# Stepwise editing of an antibody Fv against the LIN28B cold-shock domain

The target is the cold-shock domain of human protein lin-28 homolog B (LIN28B): RGTGHCKWFNVRMGFGFISMINREGSPLDIPVDVFVHQSKLFMEGFRSLKEGEPVEFTFKKSSKGLESIRVTGP

The starting Fv, whose residues are numbered sequentially along each chain and, unlike the target's, prefixed H: (heavy) or L: (light): VH: EVQLVQSGAEVKKPGSSVKVSCKASGGIFSFYEYSWVRQAPGQGLEWMGAILLLIDFLNYAQKFQGRVTITADESTSTAYMELSSLRSEDTAVYYCARGARKNDVLDYWGQGTLVTVSS VL: NFMLTQPHSVSESPGKTVTISCTRSSGSITSRDVQWYQQRPGSAPTTVIYENSKRPSGVPDRFSGSIDSSSNSASLTISGLKTEDEADYYCQSVDLSTLDIIFGGGTKLTVL

Folding the sequences together gives this model.
């Protein structure tokens, strides 16, 4: 589990990256990028992210790095 | 440094096919959208389609549906565009272009590949 | 897909100001950002404006972009025209219903 903010999100292509700044309740020394697809955004009437938007999320490790499973607002 | 280097000019007969390559450097190849854009002599830019491997995205402009095939090979960082059933009106310069991640810009372009279709 | 309509050609004298319009045929011009490209003869296009009004590094501030919701159009304005600005200019946006990249028809700028 992590918290952070939207690094960038491409609404046209439906994906982006989250900059994770806290992991399992602990601050990270260096933020870690987490891939997010629009299908994993669980927000009322909202299927995109704006740069800098704060988020809470769960994630998994995949062959291409960290991938979000469920992304919500704070 | 980002570079897109395309294959050389081709002369083709009507009814044949052409396959143009676009070798990309800079960044992780599968993370970017690669578009193909053509320009007939004295004419404007015409988007043909695009591929983005990370999300299995493949999109063709309706005009070229059925004649164009866009592929990519991550191991060689190379995108390909193949146009079949060539006609004289397919004579054009064919560009590959890389899309920016954060916006809708095509921010890097290949040098262009002239394809001439004549009998 | 919607269309982006540009004037076929425009001309103006060195030192003057020119504006190139880009009118969207259906749906709102504000629904998606507009980019502008410059293309000199024999060369690939290069970006001069992105996200409606932003300039990439290296593009002089005499290039500006704007949106007019009432006319459903975007505009590229070039002030202090130089002979080197003689080129073709294309606007570009995206049709979110198809995810297609849409170019305007292009405008040939002549600097007399």

All structures and effects on binding described here are computed predictions, not measurements.

## Step 1: L:L96Y and L:I101E

With L:L96Y and L:I101E, both in CDR-L3, the Fv is predicted to bind more weakly. Neither version can be placed on the target with confidence, so contacts cannot explain the cost of trading these aliphatic side chains for a phenol and an acid. The starting Fv remains the working design.

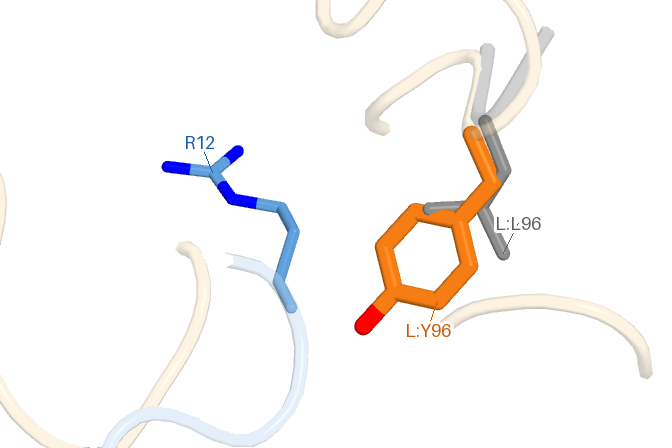
L:L96Y near target Arg12, with the old binder laid onto the new pose, the old side chain gray, the new one orange and the target blue. Each close-up shows one of several predicted models, with close polar atoms joined by dashes; only those that persist from model to model count as bonds in the text.

## Step 2: H:Y34H, H:L52N and H:L54F

Combining H:Y34H in CDR-H1 with H:L52N and H:L54F in CDR-H2 is predicted to diminish binding. The pose stays uncertain and offers no structural explanation. The edits are dropped.

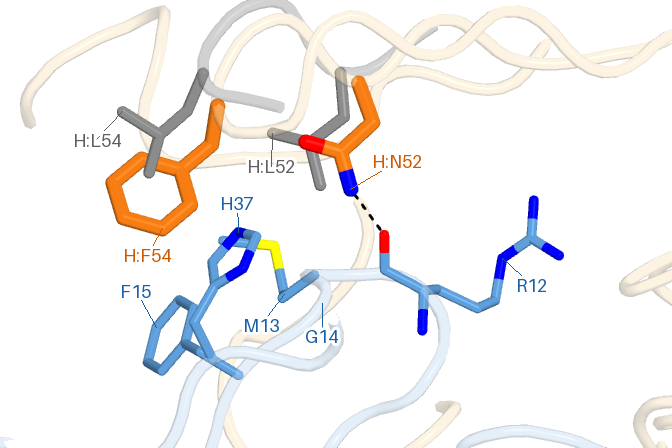
H:L54F and H:L52N with target Arg12, Met13, Phe15 and His37, the old binder overlaid on the new pose.

## Step 3: H:Y34H, H:D104N and L:L99R

The Fv carrying H:Y34H, H:D104N and L:L99R is predicted to bind far more tightly and becomes the working design. A defined pose emerges, in which H:Asn104 of CDR-H3 rests against target Arg12. L:Arg99 of CDR-L3 hydrogen-bonds to Arg12 through its own backbone and also bonds to the backbone of Arg12 and Met13. H:His34 makes no lasting target contact. An acid is removed and a good hydrogen-bond donor added, but the gain cannot be assigned to any one edit.

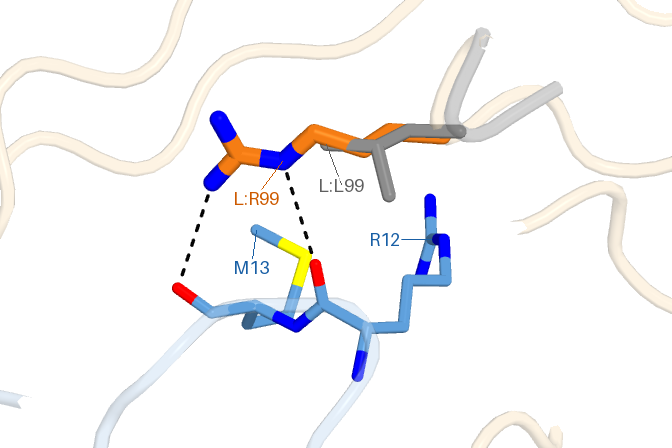
L:L99R with target Arg12 and Met13.

## Step 4: H:L54F, H:F57M and L:R99G

Together, H:L54F, H:F57M and L:R99G are predicted to diminish binding greatly and are discarded. H:Phe54 keeps the leucine's contacts with Phe35 and Lys64 but exchanges Phe15 for Phe17. H:Met57 only grazes Met13, where the ring had packed, and H:Leu52 and H:Ile55 also lose Met13. L:Gly99 retains its backbone bond to Arg12 but has no side chain to reach the target backbone. A looser hold around Met13 may explain the loss.

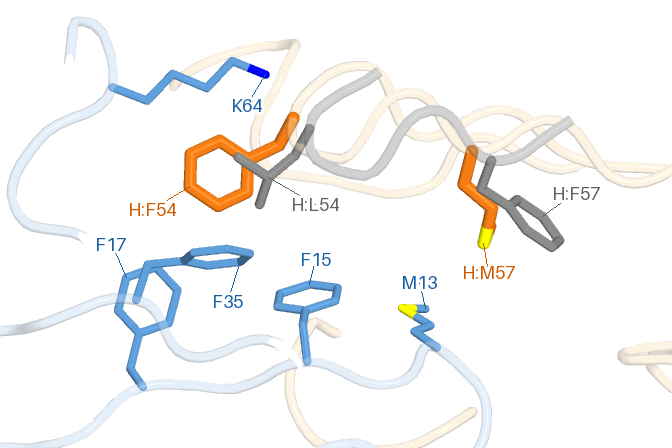
H:L54F and H:F57M with target Met13, Phe15, Phe17, Phe35 and Lys64.

## Step 5: H:R101M, H:N103S and L:R99Y

The variant with H:R101M, H:N103S and L:R99Y is predicted to bind more weakly and is not kept. In CDR-H3, H:Met101 preserves the contacts with Trp8 and Asn10 but loses Phe17, while H:Ser103 lacks the asparagine's backbone bond to Asn10. L:Tyr99 lies against Arg12 and gives up the bonds to the target backbone. The added packing may be too little to offset the lost polar contacts.

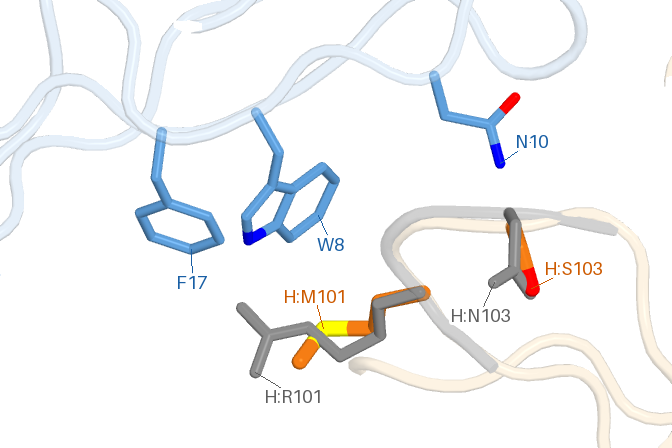
H:R101M and H:N103S with target Trp8, Asn10 and Phe17.

## Step 6: H:F57M, H:N104D and L:D33P

Introducing H:F57M, H:N104D and L:D33P is predicted to diminish binding, so the working design stands. H:Met57 still covers Met13, and position L:33 in CDR-L1 has no stable target contact before or after. Despite its complementary charge, H:Asp104 only brushes Arg12, against which the asparagine had packed. Elsewhere, new polar contacts to Lys64 apparently fail to compensate for losses that include the salt bridge from H:Lys102 to target Glu51.

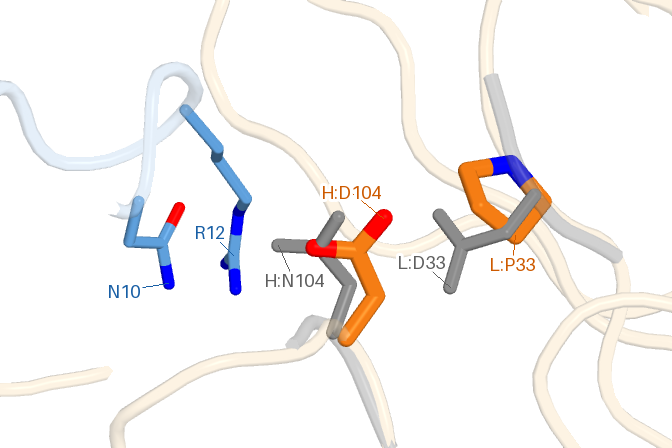
H:N104D and L:D33P with target Asn10 and Arg12.

## Step 7: H:N104E, L:R32M and L:D100E

Predicted binding is essentially unchanged by H:N104E, L:R32M and L:D100E, which are not adopted. The longer H:Glu104 adds a salt bridge with Arg12 and a hydrogen bond to Asn10. L:Met32 turns a marginal contact with Val11 into packing, while L:Glu100 loses a faint one with Arg12. The gains may be cancelled elsewhere, as H:Asn103 loses its bond to Asn10 and L:Ile101 its packing against Arg12.

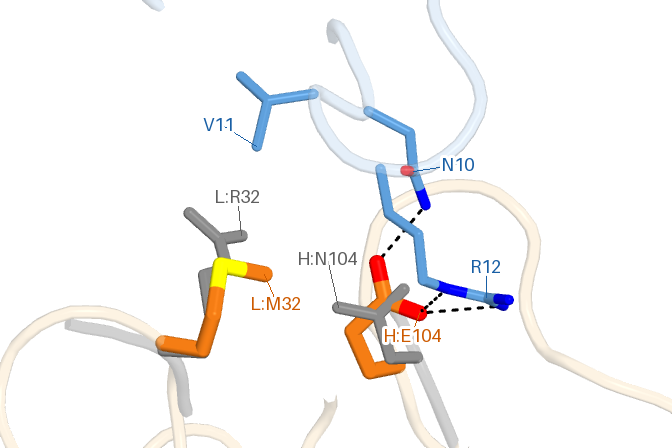
H:N104E and L:R32M with target Asn10, Val11 and Arg12.

## Step 8: H:R101M

On its own, H:R101M is predicted to leave binding about the same, and the arginine stays. Methionine loses Phe17 but maintains the packing against Trp8 and the backbone bond to Asn10. This suggests that a long, flexible side chain serves here without a charge, and that the loss in step 5 involves the accompanying edits.

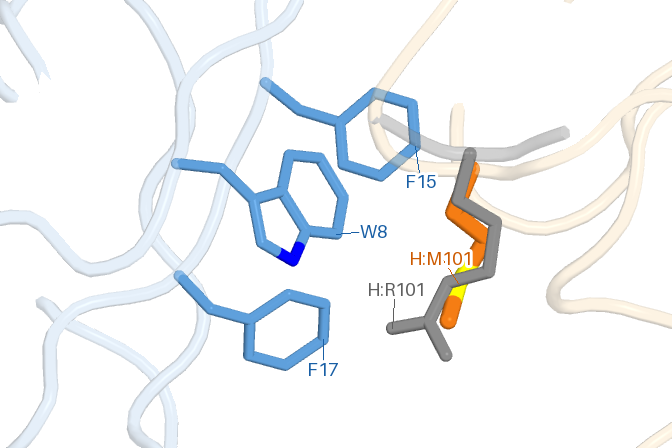
H:R101M with target Trp8, Phe15 and Phe17.

## Step 9: H:L52V, H:K102I and H:N104L

With H:L52V, H:K102I and H:N104L, the Fv is predicted to bind far more weakly, and the set is rejected. In the working design, H:Leu52 contacts Met13 and Phe15, H:Lys102 lies against Trp8 while pairing with Glu51, and H:Asn104 meets Arg12. The variant has no reliable pose. Making two polar CDR-H3 residues hydrophobic could contribute, but their effects cannot be separated from the shortening at H:52.

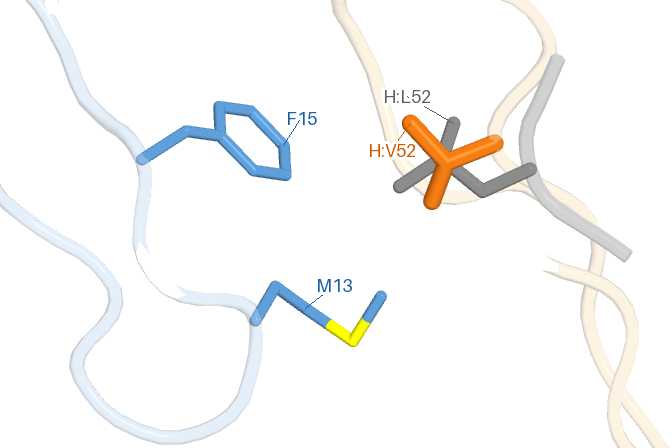
H:L52V with target Met13 and Phe15.

## Step 10: H:L52I, H:I55M and H:K102H

The edits H:L52I, H:I55M and H:K102H are predicted to diminish binding sharply and are set aside. The Fv no longer settles into a dependable pose. The CDR-H2 edits conserve hydrophobicity but reshape the surface that meets Met13, Phe15 and, through H:Ile55, Phe35. Histidine, shorter than lysine and mostly neutral, is a poorer partner for Glu51. Either shape or charge could be responsible.

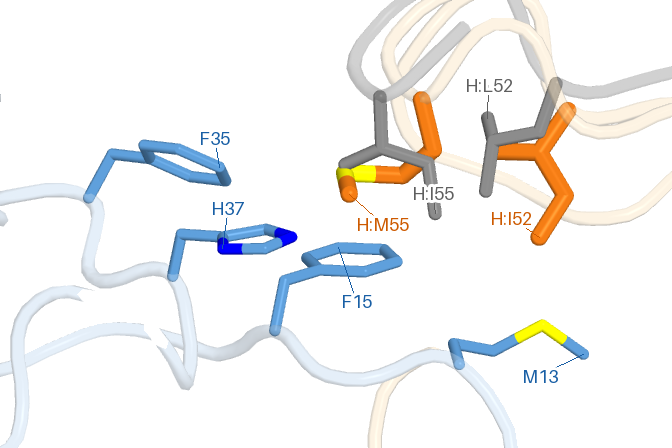
H:I55M and H:L52I with target Met13, Phe15, Phe35 and His37.

## Step 11: H:F31Q, H:N104L and L:I101E

Much weaker binding is predicted for H:F31Q, H:N104L and L:I101E, so none is retained. The pose shifts, and H:Gln31 in CDR-H1 engages Phe17 and the Lys64 backbone, where phenylalanine had only skimmed the target. H:Leu104 contacts Met13 instead of Arg12, L:Glu101 loses the isoleucine's packing against Arg12, and the salt bridge from H:Glu33 to Arg12 breaks. New contacts around Lys64 seem a poor exchange for releasing this arginine.

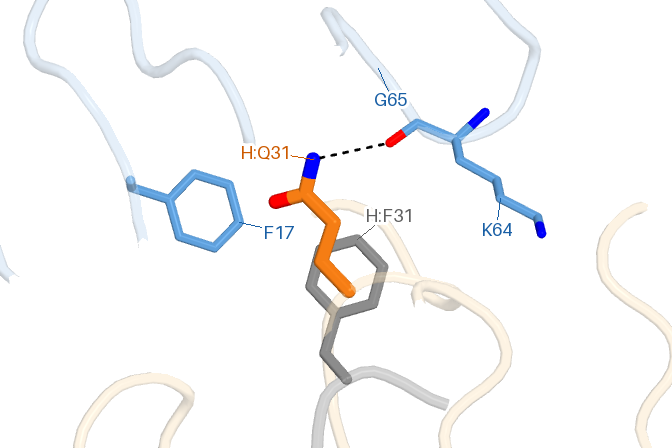
H:F31Q with target Phe17, Lys64 and Gly65.

## Step 12: H:F57M and L:R99E

Pairing H:F57M with L:R99E is predicted to diminish binding severely, and the working design is unchanged. The old residues contact Arg12 and Met13, but the new pose is too uncertain to interpret. A plausible cause is that glutamate reverses the charge at L:99 and cannot donate hydrogen bonds to the target backbone as the arginine side chain can.

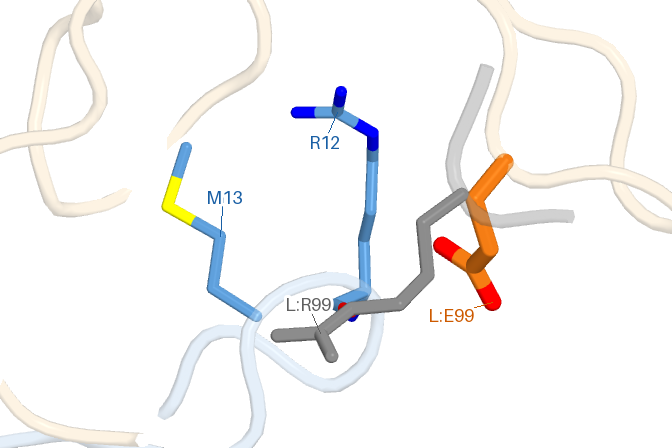
L:R99E with target Arg12 and Met13.

## Step 13: L:R99I

The single edit L:R99I gives an Fv that is predicted to bind far more weakly and is discarded. Isoleucine keeps its own backbone bond to Arg12 and packs against that residue, but its side chain cannot bond to the backbone of Arg12 or Met13. CDR-H3 also loses contacts with Glu51, Asn10 and Arg12, suggesting that L:Arg99 helps seat the wider interface in this background.

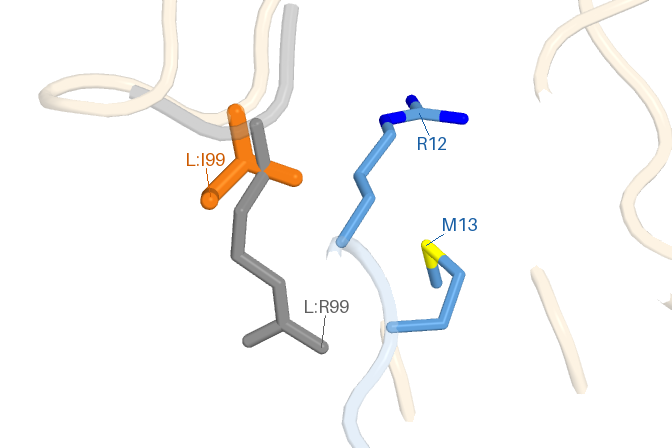
L:R99I with target Arg12 and Met13.

## Step 14: H:L54F and H:F57M

The pair H:L54F and H:F57M is predicted to boost binding slightly and enters the working design. H:Phe54 adds Phe17 to the leucine's packing against Phe15, Phe35 and Lys64, although its backbone bond to Lys64 is absent. The larger ring may suit this aromatic strand surface. H:Met57 maintains the contact with Met13, and L:Leu96 gains Val11. Step 4 differs only by L:R99G, which marks glycine as the cause of that predicted loss.

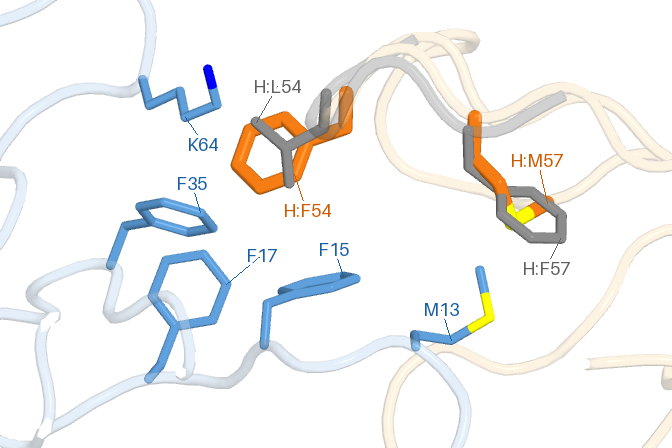
H:L54F and H:F57M with target Met13, Phe15, Phe17, Phe35 and Lys64.

## Step 15: H:L52N, L:R32Q and L:R99G

With H:L52N, L:R32Q and L:R99G, the Fv is predicted to bind slightly more tightly, and all three are carried forward. H:Asn52 only brushes Met13, where leucine had packed against Met13 and Phe15, and L:Gln32 loses a marginal contact with Val11. L:Gly99 keeps just its backbone bond to Arg12. H:Asn104 gains a hydrogen bond to Asn10, but the contacts otherwise do little to explain the improvement. Given step 4, the cost of glycine appears to be removed or offset by one or both companion edits.

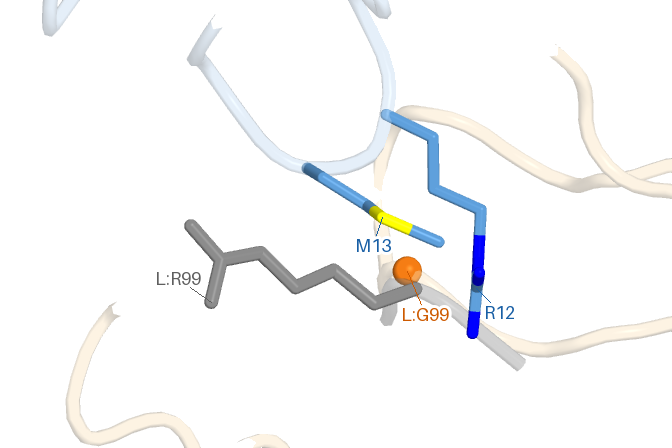
L:R99G with target Arg12 and Met13.

## Step 16: H:R101V, H:N103W and L:I101E

Applying H:R101V, H:N103W and L:I101E is predicted to diminish binding greatly, and the edits are dropped. No trustworthy pose remains. Both original CDR-H3 residues bond to Asn10 through their backbone, an arrangement that branched valine or bulky tryptophan might distort. Glutamate also replaces an isoleucine that packs against Arg12. L:I101E accompanies predicted losses in steps 1 and 11 too, though never alone.

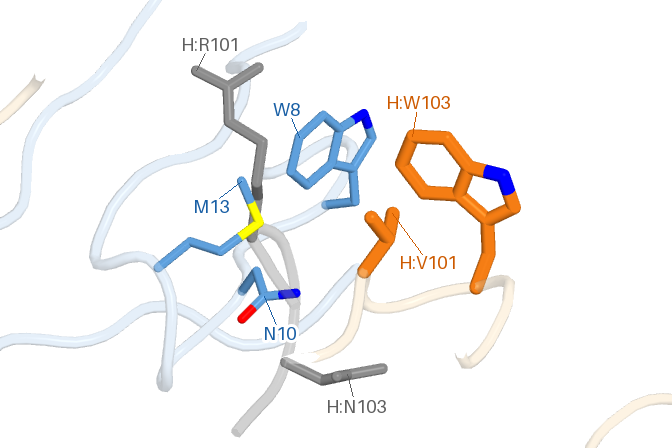
H:R101V and H:N103W with target Trp8, Asn10 and Met13, the old binder overlaid on the new pose.

## Step 17: H:F54L and L:I101Y

The Fv with H:F54L and L:I101Y is predicted to bind about as tightly as the working design, which stays. At this stage H:Phe54 has regained the backbone bond to Lys64 and no longer packs against Phe17. Leucine lacks that bond but likewise covers Phe15, Phe35 and Lys64, while L:Tyr101 takes over the packing against Arg12. Both positions seem to accept aliphatic or aromatic bulk, unless opposing effects cancel.

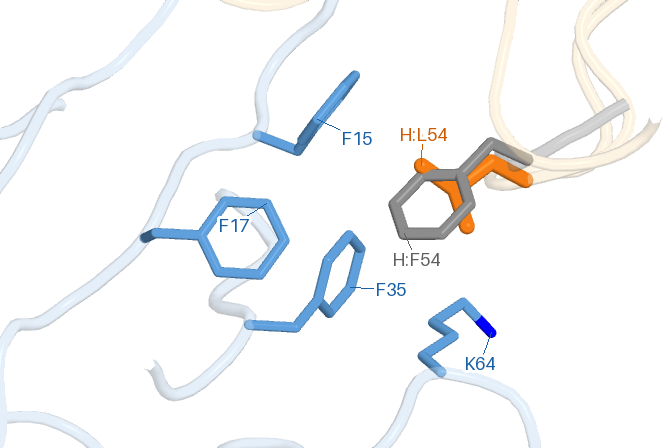
H:F54L with target Phe15, Phe17, Phe35 and Lys64.

## Step 18: H:M57F, H:N103G and L:G99K

Far weaker binding is predicted with H:M57F, H:N103G and L:G99K, which are rejected. H:Phe57 restores a Met13 contact that the methionine has by now lost, L:Lys99 adds packing against Arg12, and H:Gly103 keeps its backbone bond to Asn10. However, H:Arg101 and H:Asn104 both lose their bonds to Asn10, and H:Glu33 loses Met13. Glycine may loosen CDR-H3, although this step does not isolate it.

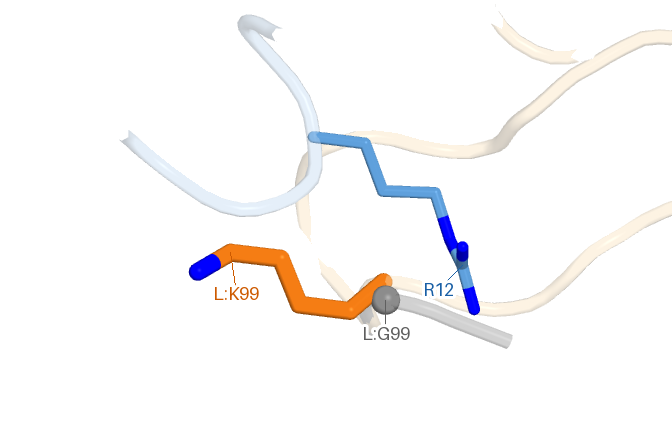
L:G99K with target Arg12.

## Step 19: H:V105A

The edit H:V105A is predicted to boost binding slightly and joins the working design. Neither valine nor alanine at this CDR-H3 position touches the target consistently, so contacts do not explain the gain. The smaller side chain may act indirectly on the loop's shape.

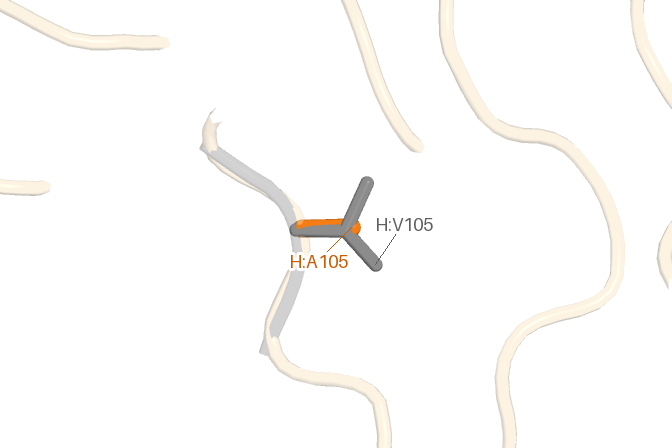
H:V105A, with no target residue near enough to be drawn.

## The resulting design

The best design overall is that of step 19: VH: EVQLVQSGAEVKKPGSSVKVSCKASGGIFSFYEHSWVRQAPGQGLEWMGAINLFIDMLNYAQKFQGRVTITADESTSTAYMELSSLRSEDTAVYYCARGARKNNALDYWGQGTLVTVSS VL: NFMLTQPHSVSESPGKTVTISCTRSSGSITSQDVQWYQQRPGSAPTTVIYENSKRPSGVPDRFSGSIDSSSNSASLTISGLKTEDEADYYCQSVDLSTGDIIFGGGTKLTVL

It differs from the start by H:Y34H, H:L52N, H:L54F, H:F57M, H:D104N, H:V105A, L:R32Q and L:L99G. It is predicted to bind far more tightly than the starting Fv, with moderate confidence in the modelled interface.

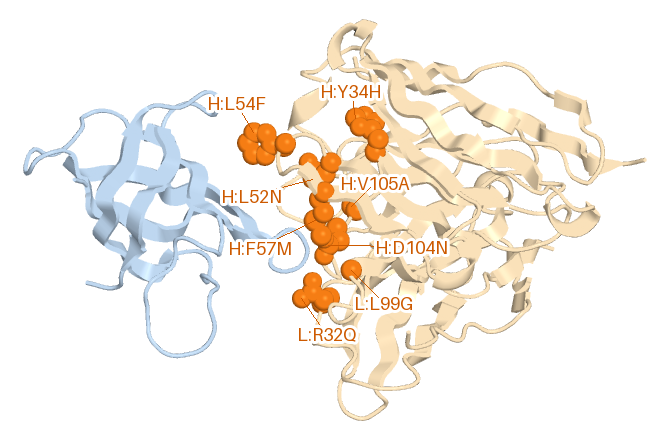
The whole final complex, with the target pale blue, the binder pale orange and side chains that differ from the start as orange spheres.

## What the target wants from a binder

The predictions favor enclosing target Arg12 with both chains. H:Glu33 supplies a salt bridge, H:Asn104, L:Val94, L:Leu96 and L:Ile101 supply packing, and L:99 contributes a backbone hydrogen bond. Isoleucine or tyrosine appears to suit L:101. The preferred residue at L:99 depends on context: arginine fares far better than isoleucine or glycine in direct comparisons, yet glycine is accommodated alongside H:Asn52 and L:Gln32.

They also favor a CDR-H3 that holds Asn10 through the backbone of H:101 and H:103 and through a polar H:104, either asparagine or perhaps glutamate. Long side chains lie against Trp8: arginine or methionine at H:101, and lysine at H:102. The patch formed by Met13, Phe15 and Phe35 calls for hydrophobic CDR-H2 residues, with phenylalanine or leucine at H:54 and isoleucine at H:55.

The predictions disfavor glutamate at L:99 or L:101, leucine at H:104, and the tested replacements of H:Lys102 and H:Asn103, although all of this evidence comes from combined edits. They also argue against gaining contacts around Lys64 at the expense of the hold on Asn10 and Arg12.